# A helical minibinder against very short patch repair endonuclease

The binder covers a surface of very short patch repair endonuclease, from Pseudomonadota, that runs from an N-terminal helix across aromatic loop residues to a later helix bearing aromatic and basic side chains. All structures and binding effects described here come from computation, and none from experiment.

Target sequence: MPDTLSPEQRSARMALIRHKNTKPEHTVRRILHKLGYRFRLHANLPGKPDIVFSKRRMVIFVHGCFWHSHAAPSCTKARIPKSNQAYWVPKLRRNTERDMNNITQLESEGWQVMTVWECQLQQPDLAERLRVFLGPQRL

Starting binder sequence: MSLLEQFKALFEVLLIYIKEKDDKSAYDIAEEMLIVINEIDPEKLVEYDNLVEKEQFEEAAKLAKEIIEKQEKLLQ

Predicted complex (target, then binder):
Amino acid sequence: MPDTLSPEQRSARMALIRHKNTKPEHTVRRILHKLGYRFRLHANLPGKPDIVFSKRRMVIFVHGCFWHSHAAPSCTKARIPKSNQAYWVPKLRRNTERDMNNITQLESEGWQVMTVWECQLQQPDLAERLRVFLGPQRL
Amino acid sequence: MSLLEQFKALFEVLLIYIKEKDDKSAYDIAEEMLIVINEIDPEKLVEYDNLVEKEQFEEAAKLAKEIIEKQEKLLQ
Repeated sequence: MPDTLSPEQRSARMALIRHKNTKPEHTVRRILHKLGYRFRLHANLPGKPDIVFSKRRMVIFVHGCFWHSHAAPSCTKARIPKSNQAYWVPKLRRNTERDMNNITQLESEGWQVMTVWECQLQQPDLAERLRVFLGPQRL
Repeated sequence: MSLLEQFKALFEVLLIYIKEKDDKSAYDIAEEMLIVINEIDPEKLVEYDNLVEKEQFEEAAKLAKEIIEKQEKLLQ
């Protein structure tokens, strides 16, 4: 049976594969799995953290730098579009406020919170930073 | 790949995630589409964003299809 795709089918399939493979949280989850950590992907917690360690009460958010306004001097990915700023500025500010509220709520409930930014995914020390935050694999 | 072609590819991925009922992935794709709408049809930004924020992804997809059809007409 021929295994050919129309140009449209191939384009959509490639976009789907790219999206699944470039999700920042998948990179972090793969690292954690290789390090031997066990985690949950879904919990009814403030901000719906991307990675949840229920027993150790730790969560990890994996944020896109643009959408979550990464406020680091070294980050160039968090720049607001020059066009339509009347739309973008309030939208991105609301995202930042929501992020802060979610972290505050989580911490008030006894959770420890780490944020990994998309611009940090290729840093060679990411695995060590995760290990330092989480501690021993057994809890 | 042109912006419109990128938008059309993202649109098809959105439809897949809607069918799978994967709301988090649908939201992520819909946000990527917002960046493209800013460039190809900024008049639709607010209407589209409102649908995405209410997680009305089927309605957001309908609007995205209308944007595609409008932009294809303009390229003729």

Binder helix 1 lies along the target's Ala12 to His19, helix 2 reaches from the target's Lys23 to Trp67 and Trp88, and helix 3 meets its Tyr87 and Lys91. Each step mutates the binder and is compared with the running best, initially the starting design.

## The surface around target Tyr87 and Trp88

Step 1, M1A/N38Y/L45A, is predicted to be severely damaging. The variant has no reliable placement on the target. Binder Asn38 originally hydrogen-bonds to target Ser83, Asn84 and Trp88, and binder Leu45 rests against target Asn84 and Tyr87, whereas the binder's Met1 is peripheral. Disturbing the first two probably matters more.

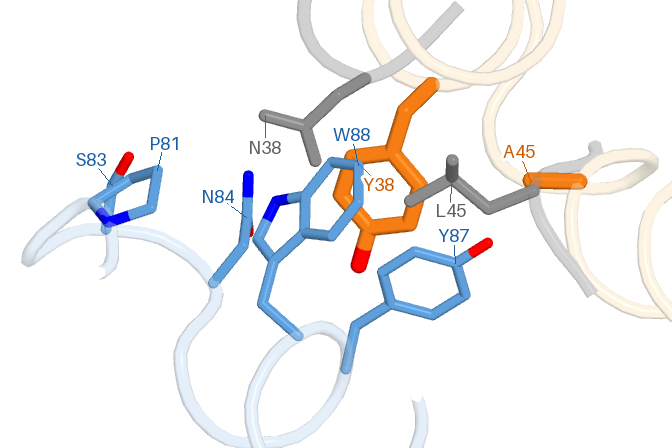
N38Y/L45A near target Ser83, Asn84, Tyr87 and Trp88, with old side chains gray, new ones orange and target residues blue. Throughout, dashed lines are the polar contacts of just the one model drawn; the discussion ignores those that don't recur across predictions.

In step 2, V13Y/Y17S/V46Y/D49Q is far inferior by the score, again without a dependable binding mode. The mutations enlarge the valines facing target Leu16 and Tyr87, remove the ring bonded to target His19, and neutralize the charge paired with target Lys91. Any could contribute.

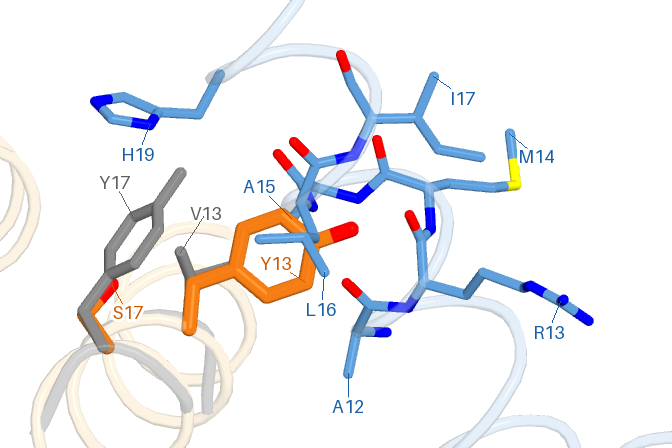
V13Y/Y17S near target Ala15, Leu16 and His19, with the variant laid onto the earlier design's pose.

Step 3 combines M1R/K24L/L45I/E53S and is predicted to be highly damaging. Binder Ile45 still lies against target Tyr87, and Arg1 finds no lasting partner. The salt bridges from binder positions 24 and 53 to target Asp50 and Lys91 disappear, which may explain part of the decline.

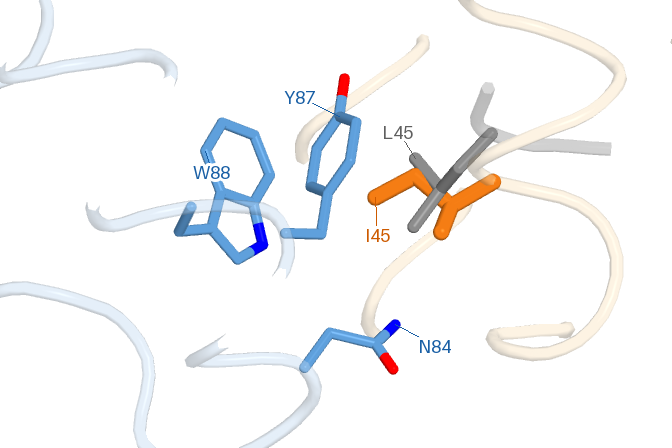
L45I beside target Asn84, Tyr87 and Trp88.

N38H, step 4, is inferior by the score. Histidine keeps the hydrogen bonds to target Asn84 and Trp88 but loses that to Ser83, while binder Leu34 and Ile35 lose touch with target Trp67 and Phe66, respectively. The ring may fit less well than the small amide.

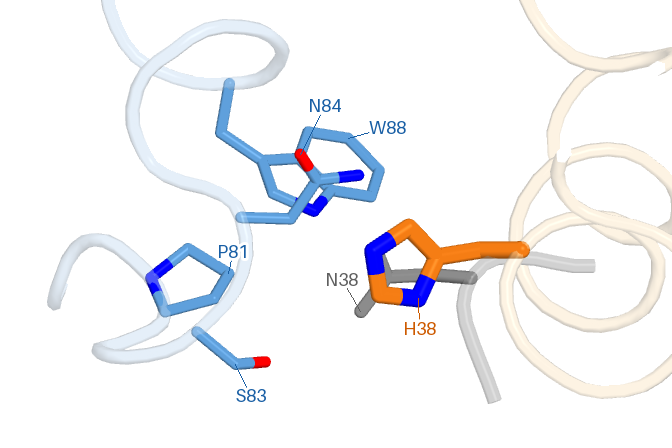
N38H among target Pro81, Ser83, Asn84 and Trp88.

Step 5, L34Q on helix 2, is predicted to be damaging. Glutamine retains leucine's contact with target Trp67 and hydrogen-bonds to target Tyr87, but binder Asp49 loses its own bond to that tyrosine. The added polarity apparently buys little.

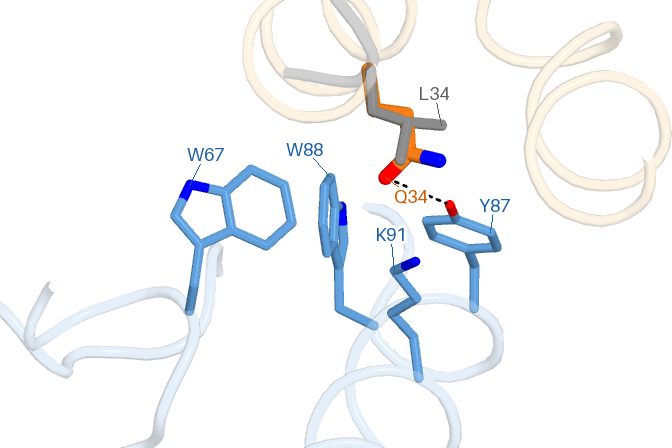
L34Q near target Trp67, Tyr87, Trp88 and Lys91.

In step 6, L34E is predicted to be tolerated, with essentially no change. Glutamate gives up target Trp67 for a hydrogen bond to Tyr87 and a salt bridge with Lys91. Charge pairing, unavailable to glutamine, may offset the lost nonpolar contact. The starting design remains the running best.

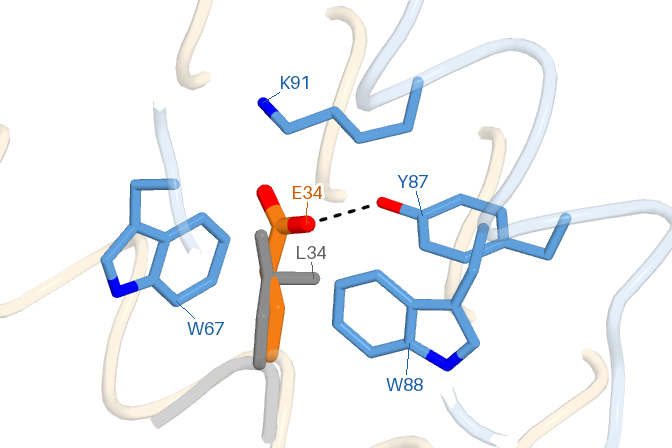
L34E near target Trp67, Tyr87 and Lys91.

## The ends of binder helix 2

E39K, step 7, is about level by the score and is not retained. The glutamate only grazes target Ser83 and the lysine has no stable partner, so charge seems unimportant here.

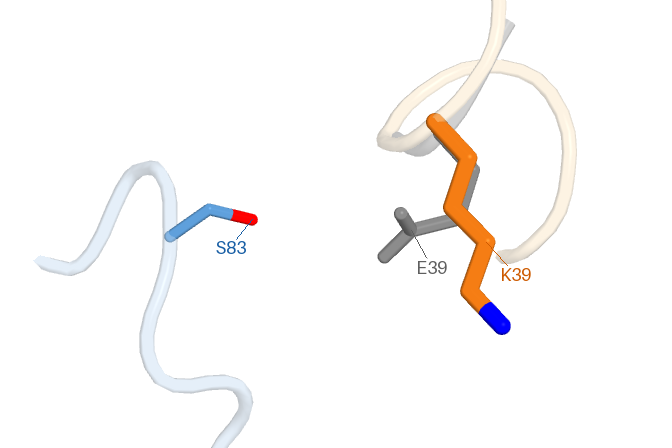
E39K near target Ser83.

Step 8, K24H/S25T/E31V/N38Y, is predicted to be severely damaging, leaving the binder's placement uncertain. It alters side chains that engaged target Asp50, Lys23, Trp67 and the Ser83 region. It shares N38Y with step 1, which makes that mutation a suspect without isolating it.

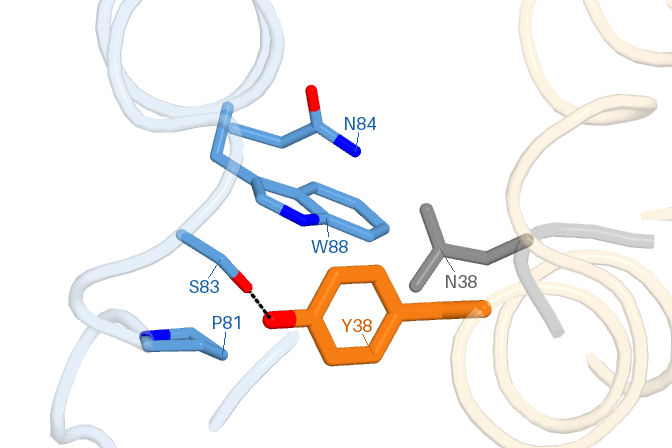
N38Y near target Ser83, Asn84 and Trp88.

Step 9, S25D, is predicted to be advantageous and becomes the running best. Serine's hydrogen bond to target Lys23 turns into a salt bridge, and the aspartate also touches target His19. Binder Lys24 switches from target Asp50 to target Glu25. A short acid plausibly complements the neighboring lysine.

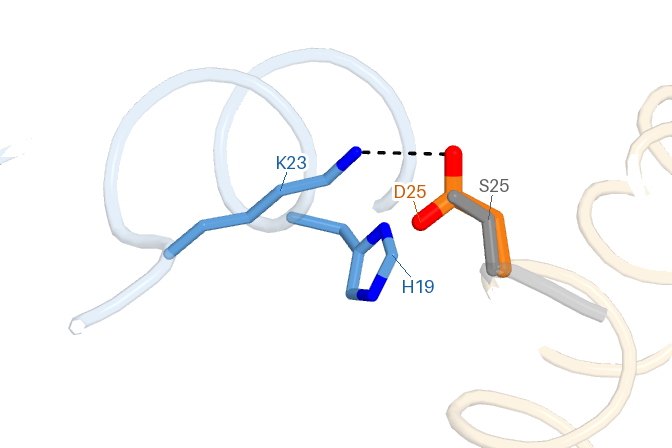
S25D beside target His19 and Lys23.

D25E/I29R/L45F/D49G, step 10, is far inferior by the score and yields no trustworthy complex. It lengthens the new acid, places arginine where isoleucine met target His19, enlarges the leucine beside target Tyr87, and deletes the carboxylate bound to target Tyr87 and Lys91. These effects cannot be separated.

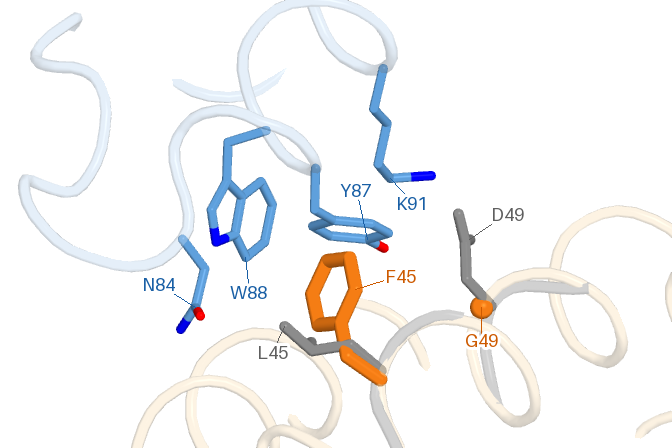
L45F/D49G near target Asn84, Tyr87 and Lys91, with the variant laid onto the earlier design's pose.

## The target's N-terminal helix and aromatic patch

In step 11, A9I/E12L/E31Q/I35L is superior by the score and is carried forward. On helix 1, binder Ile9 adds target Ala12 to its Ser11 contact, and binder Leu12 adds target Glu8 to its Ala12 contact. On helix 2, binder Gln31 stays against target Trp67, while binder Leu35 reaches Trp88 as well as Phe66 and Trp67. Broader nonpolar coverage is a likely reason, though credit belongs to the set.

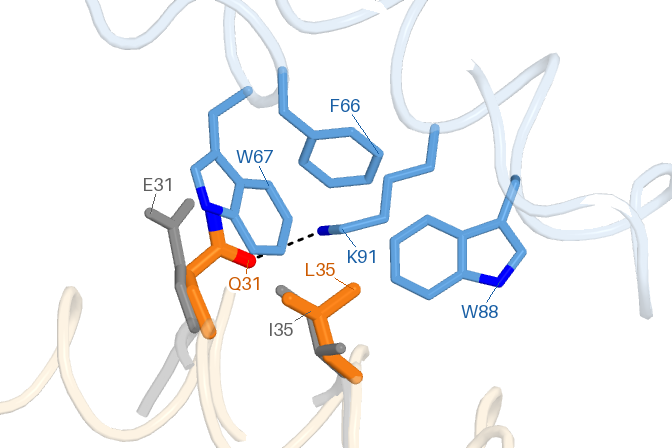
I35L/E31Q beside target Phe66, Trp67, Trp88 and Lys91.

Step 12, L34Y, is predicted to be strongly damaging. Leucine makes only glancing contacts in this background, whereas tyrosine presses against target Trp67, Trp88 and Lys91 and hydrogen-bonds to the lysine. However, binder Leu45 loses target Asn84, and binder Asp49 loses its bond to target Tyr87. The ring may displace helix 3.

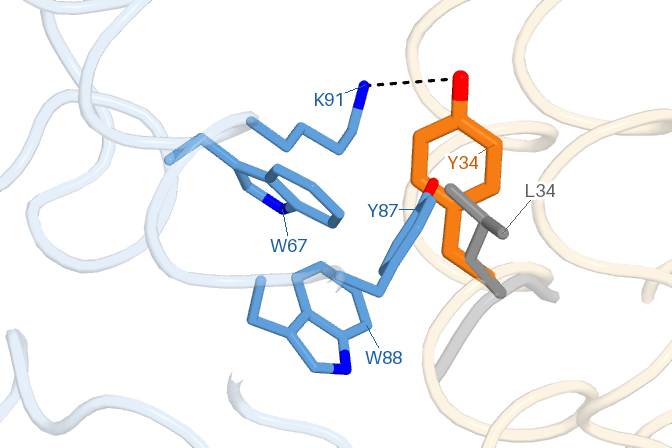
L34Y among target Trp67, Tyr87, Trp88 and Lys91.

K8L/D25N/I29L, step 13, is predicted to be advantageous and becomes the running best. Binder Leu8 settles against target Glu8, which lysine only brushed, and binder Leu29 preserves contact with target His19. Binder Asn25 trades the salt bridge with target Lys23 for a hydrogen bond, so a charge there is evidently dispensable. Better helix 1 packing may supply the gain, but it is not tested alone.

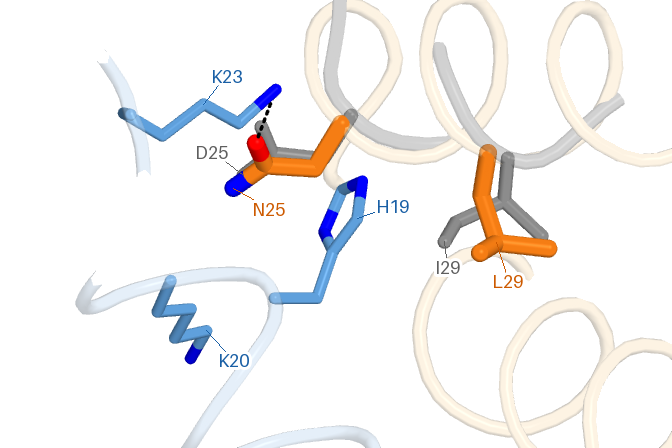
D25N/I29L near target His19, Lys20 and Lys23.

Step 14, L12Y/N25R/E32H/E53F, is far inferior by the score. Binder Tyr12 loses target Ala12, and binder Arg25 leaves target Lys23 for Lys20. The hydrogen bond from binder position 32 to target His19 and the salt bridge from position 53 to target Lys91 also vanish, so several losses may add up.

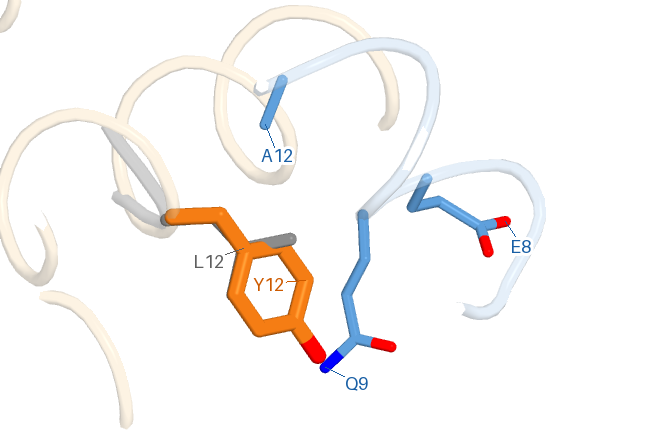
L12Y near target Glu8, Gln9 and Ala12.

In step 15, N38F is predicted to be highly damaging. Phenylalanine lies against target Asn84 and Trp88, but its ring cannot reproduce asparagine's hydrogen bonds. Together with the milder penalty for histidine, which keeps some, this suggests that the site needs a compact polar group.

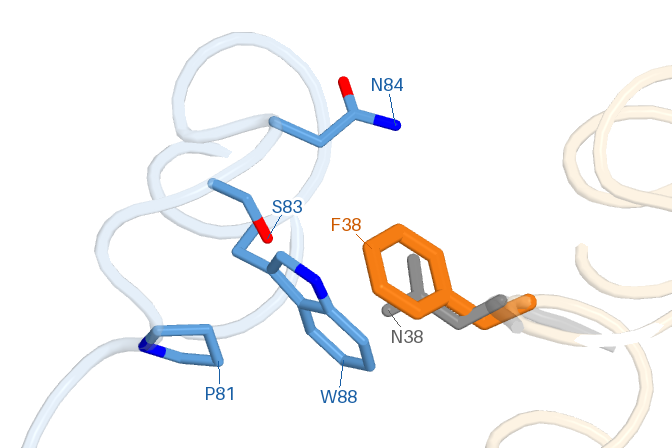
N38F among target Pro81, Ser83, Asn84 and Trp88.

## Around target His19 and Lys91

E32H alone, step 16, is predicted to be tolerated, with no clear gain, and is not kept. Histidine loses glutamate's hydrogen bond to target His19, but binder Asp28 forms one instead, perhaps compensating. The decline in step 14 therefore probably involves the other mutations.

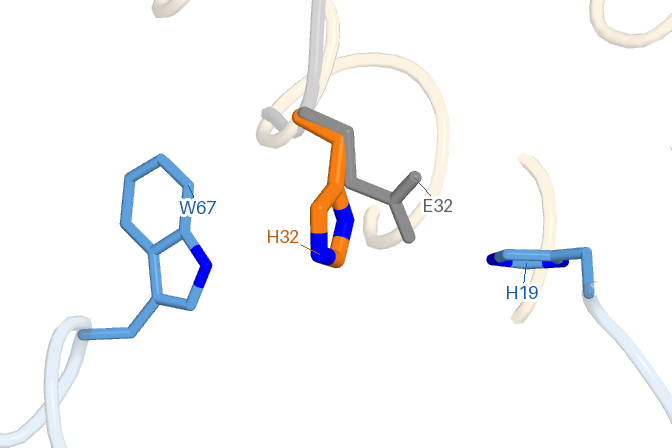
E32H near target His19 and Trp67.

Step 17, I9V/N25R/D49E, is inferior by the score. Binder Glu49 keeps aspartate's contacts and adds a salt bridge with target Arg94. Meanwhile, binder Val9 loses target Glu8 and Ala12, and binder Arg25 loses the bond to target Lys23 and approaches target Arg29. Reduced packing and charge repulsion may outweigh the added bridge.

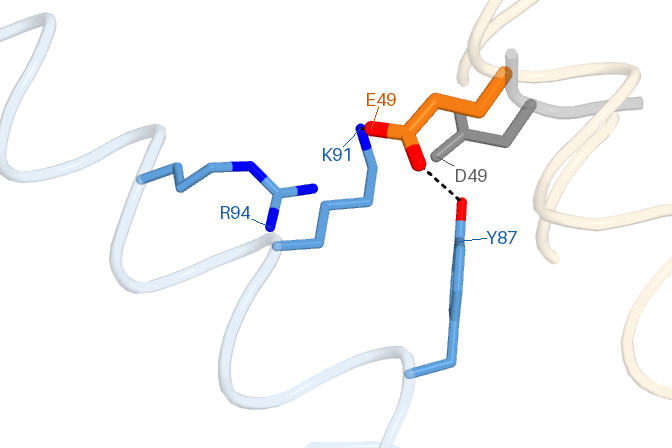
D49E near target Tyr87, Lys91 and Arg94.

Step 18 applies L34Y to the current running best, and it is predicted to be strongly damaging. Tyrosine adds target Lys91 to leucine's Trp67 and Trp88 contacts, but binder Gln31 loses its hydrogen bond to that lysine and binder Leu45 again loses target Asn84. Crowding would fit both tyrosine results.

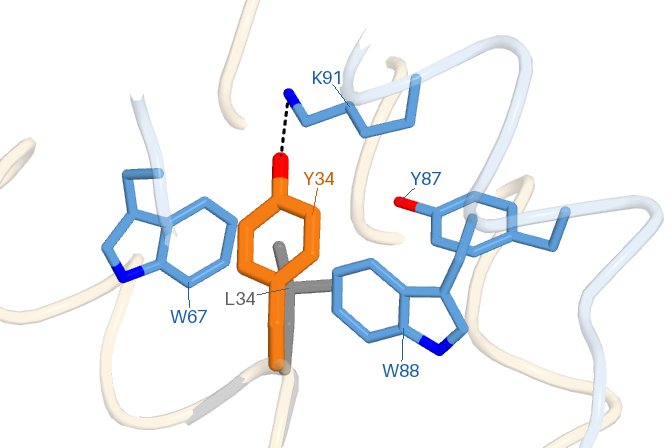
L34Y near target Trp67, Trp88 and Lys91.

E32Y/L34F/D49E, step 19, is far inferior by the score. Binder Tyr32 forfeits the hydrogen bond to target His19, while binder Glu49 again reaches target Arg94. Binder Phe34 touches the same tryptophans as leucine, and the neighboring losses of step 18 recur. A ring at position 34 is thus a likely, though unisolated, cause.

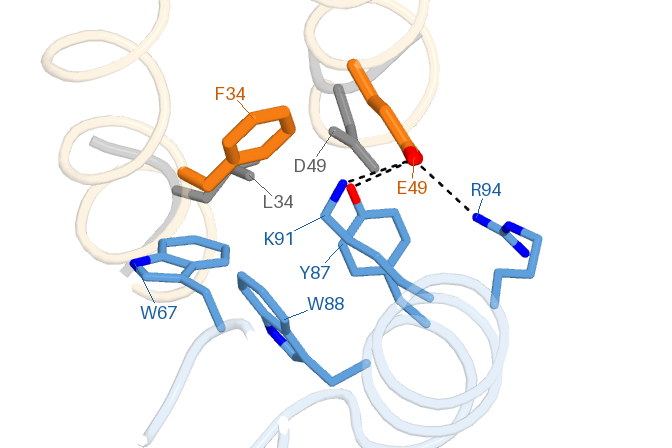
D49E/L34F near target Trp67, Tyr87, Trp88, Lys91 and Arg94.

## The assembled interface

The overall best is the step 13 design, which carries K8L/A9I/E12L/S25N/I29L/E31Q/I35L relative to the start. It is far superior to the starting design by the score, and its interface is predicted with confidence.

Final binder sequence: MSLLEQFLILFLVLLIYIKEKDDKNAYDLAQEMLLVINEIDPEKLVEYDNLVEKEQFEEAAKLAKEIIEKQEKLLQ

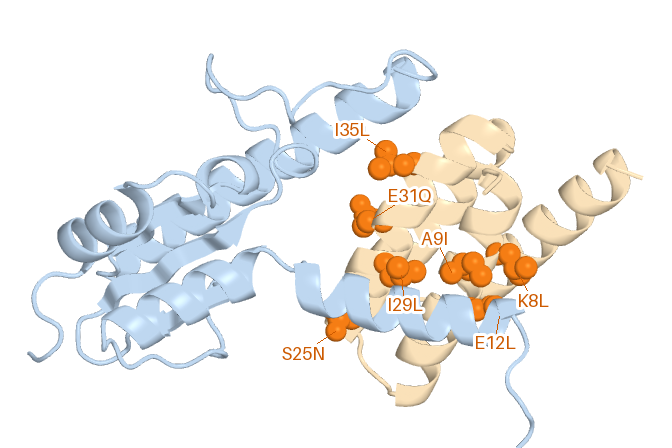
The whole final complex, with the target pale blue, the binder pale orange and side chains that differ from the start as orange spheres.

## What this target wants from a binder

The predictions favor aliphatic side chains at binder positions 8, 9, 12, 13 and 16 along the target's N-terminal helix, with binder Tyr17 and Leu29 against target His19. They favor leucines at 34 and 35 against the target's tryptophans, although glutamate is tolerated at 34 in the starting design. Much of the nonpolar preference rests on grouped mutations.

Among polar contacts, the clearest predicted preference is binder Asn38 for target Ser83, Asn84 and Trp88. A short aspartate or asparagine at binder position 25 suits target Lys23. On helix 3, the favored designs keep Leu45 and Val46 against target Tyr87, and acids at 49 and 53 toward target Lys91. Binder positions 32 and 39 appear more permissive.

The predictions disfavor rings at binder positions 34 and 38, glutamine at 34 and, less certainly, arginine at 25. A side chain that gains contacts while costing its neighbors theirs is often predicted to bind no better, or worse.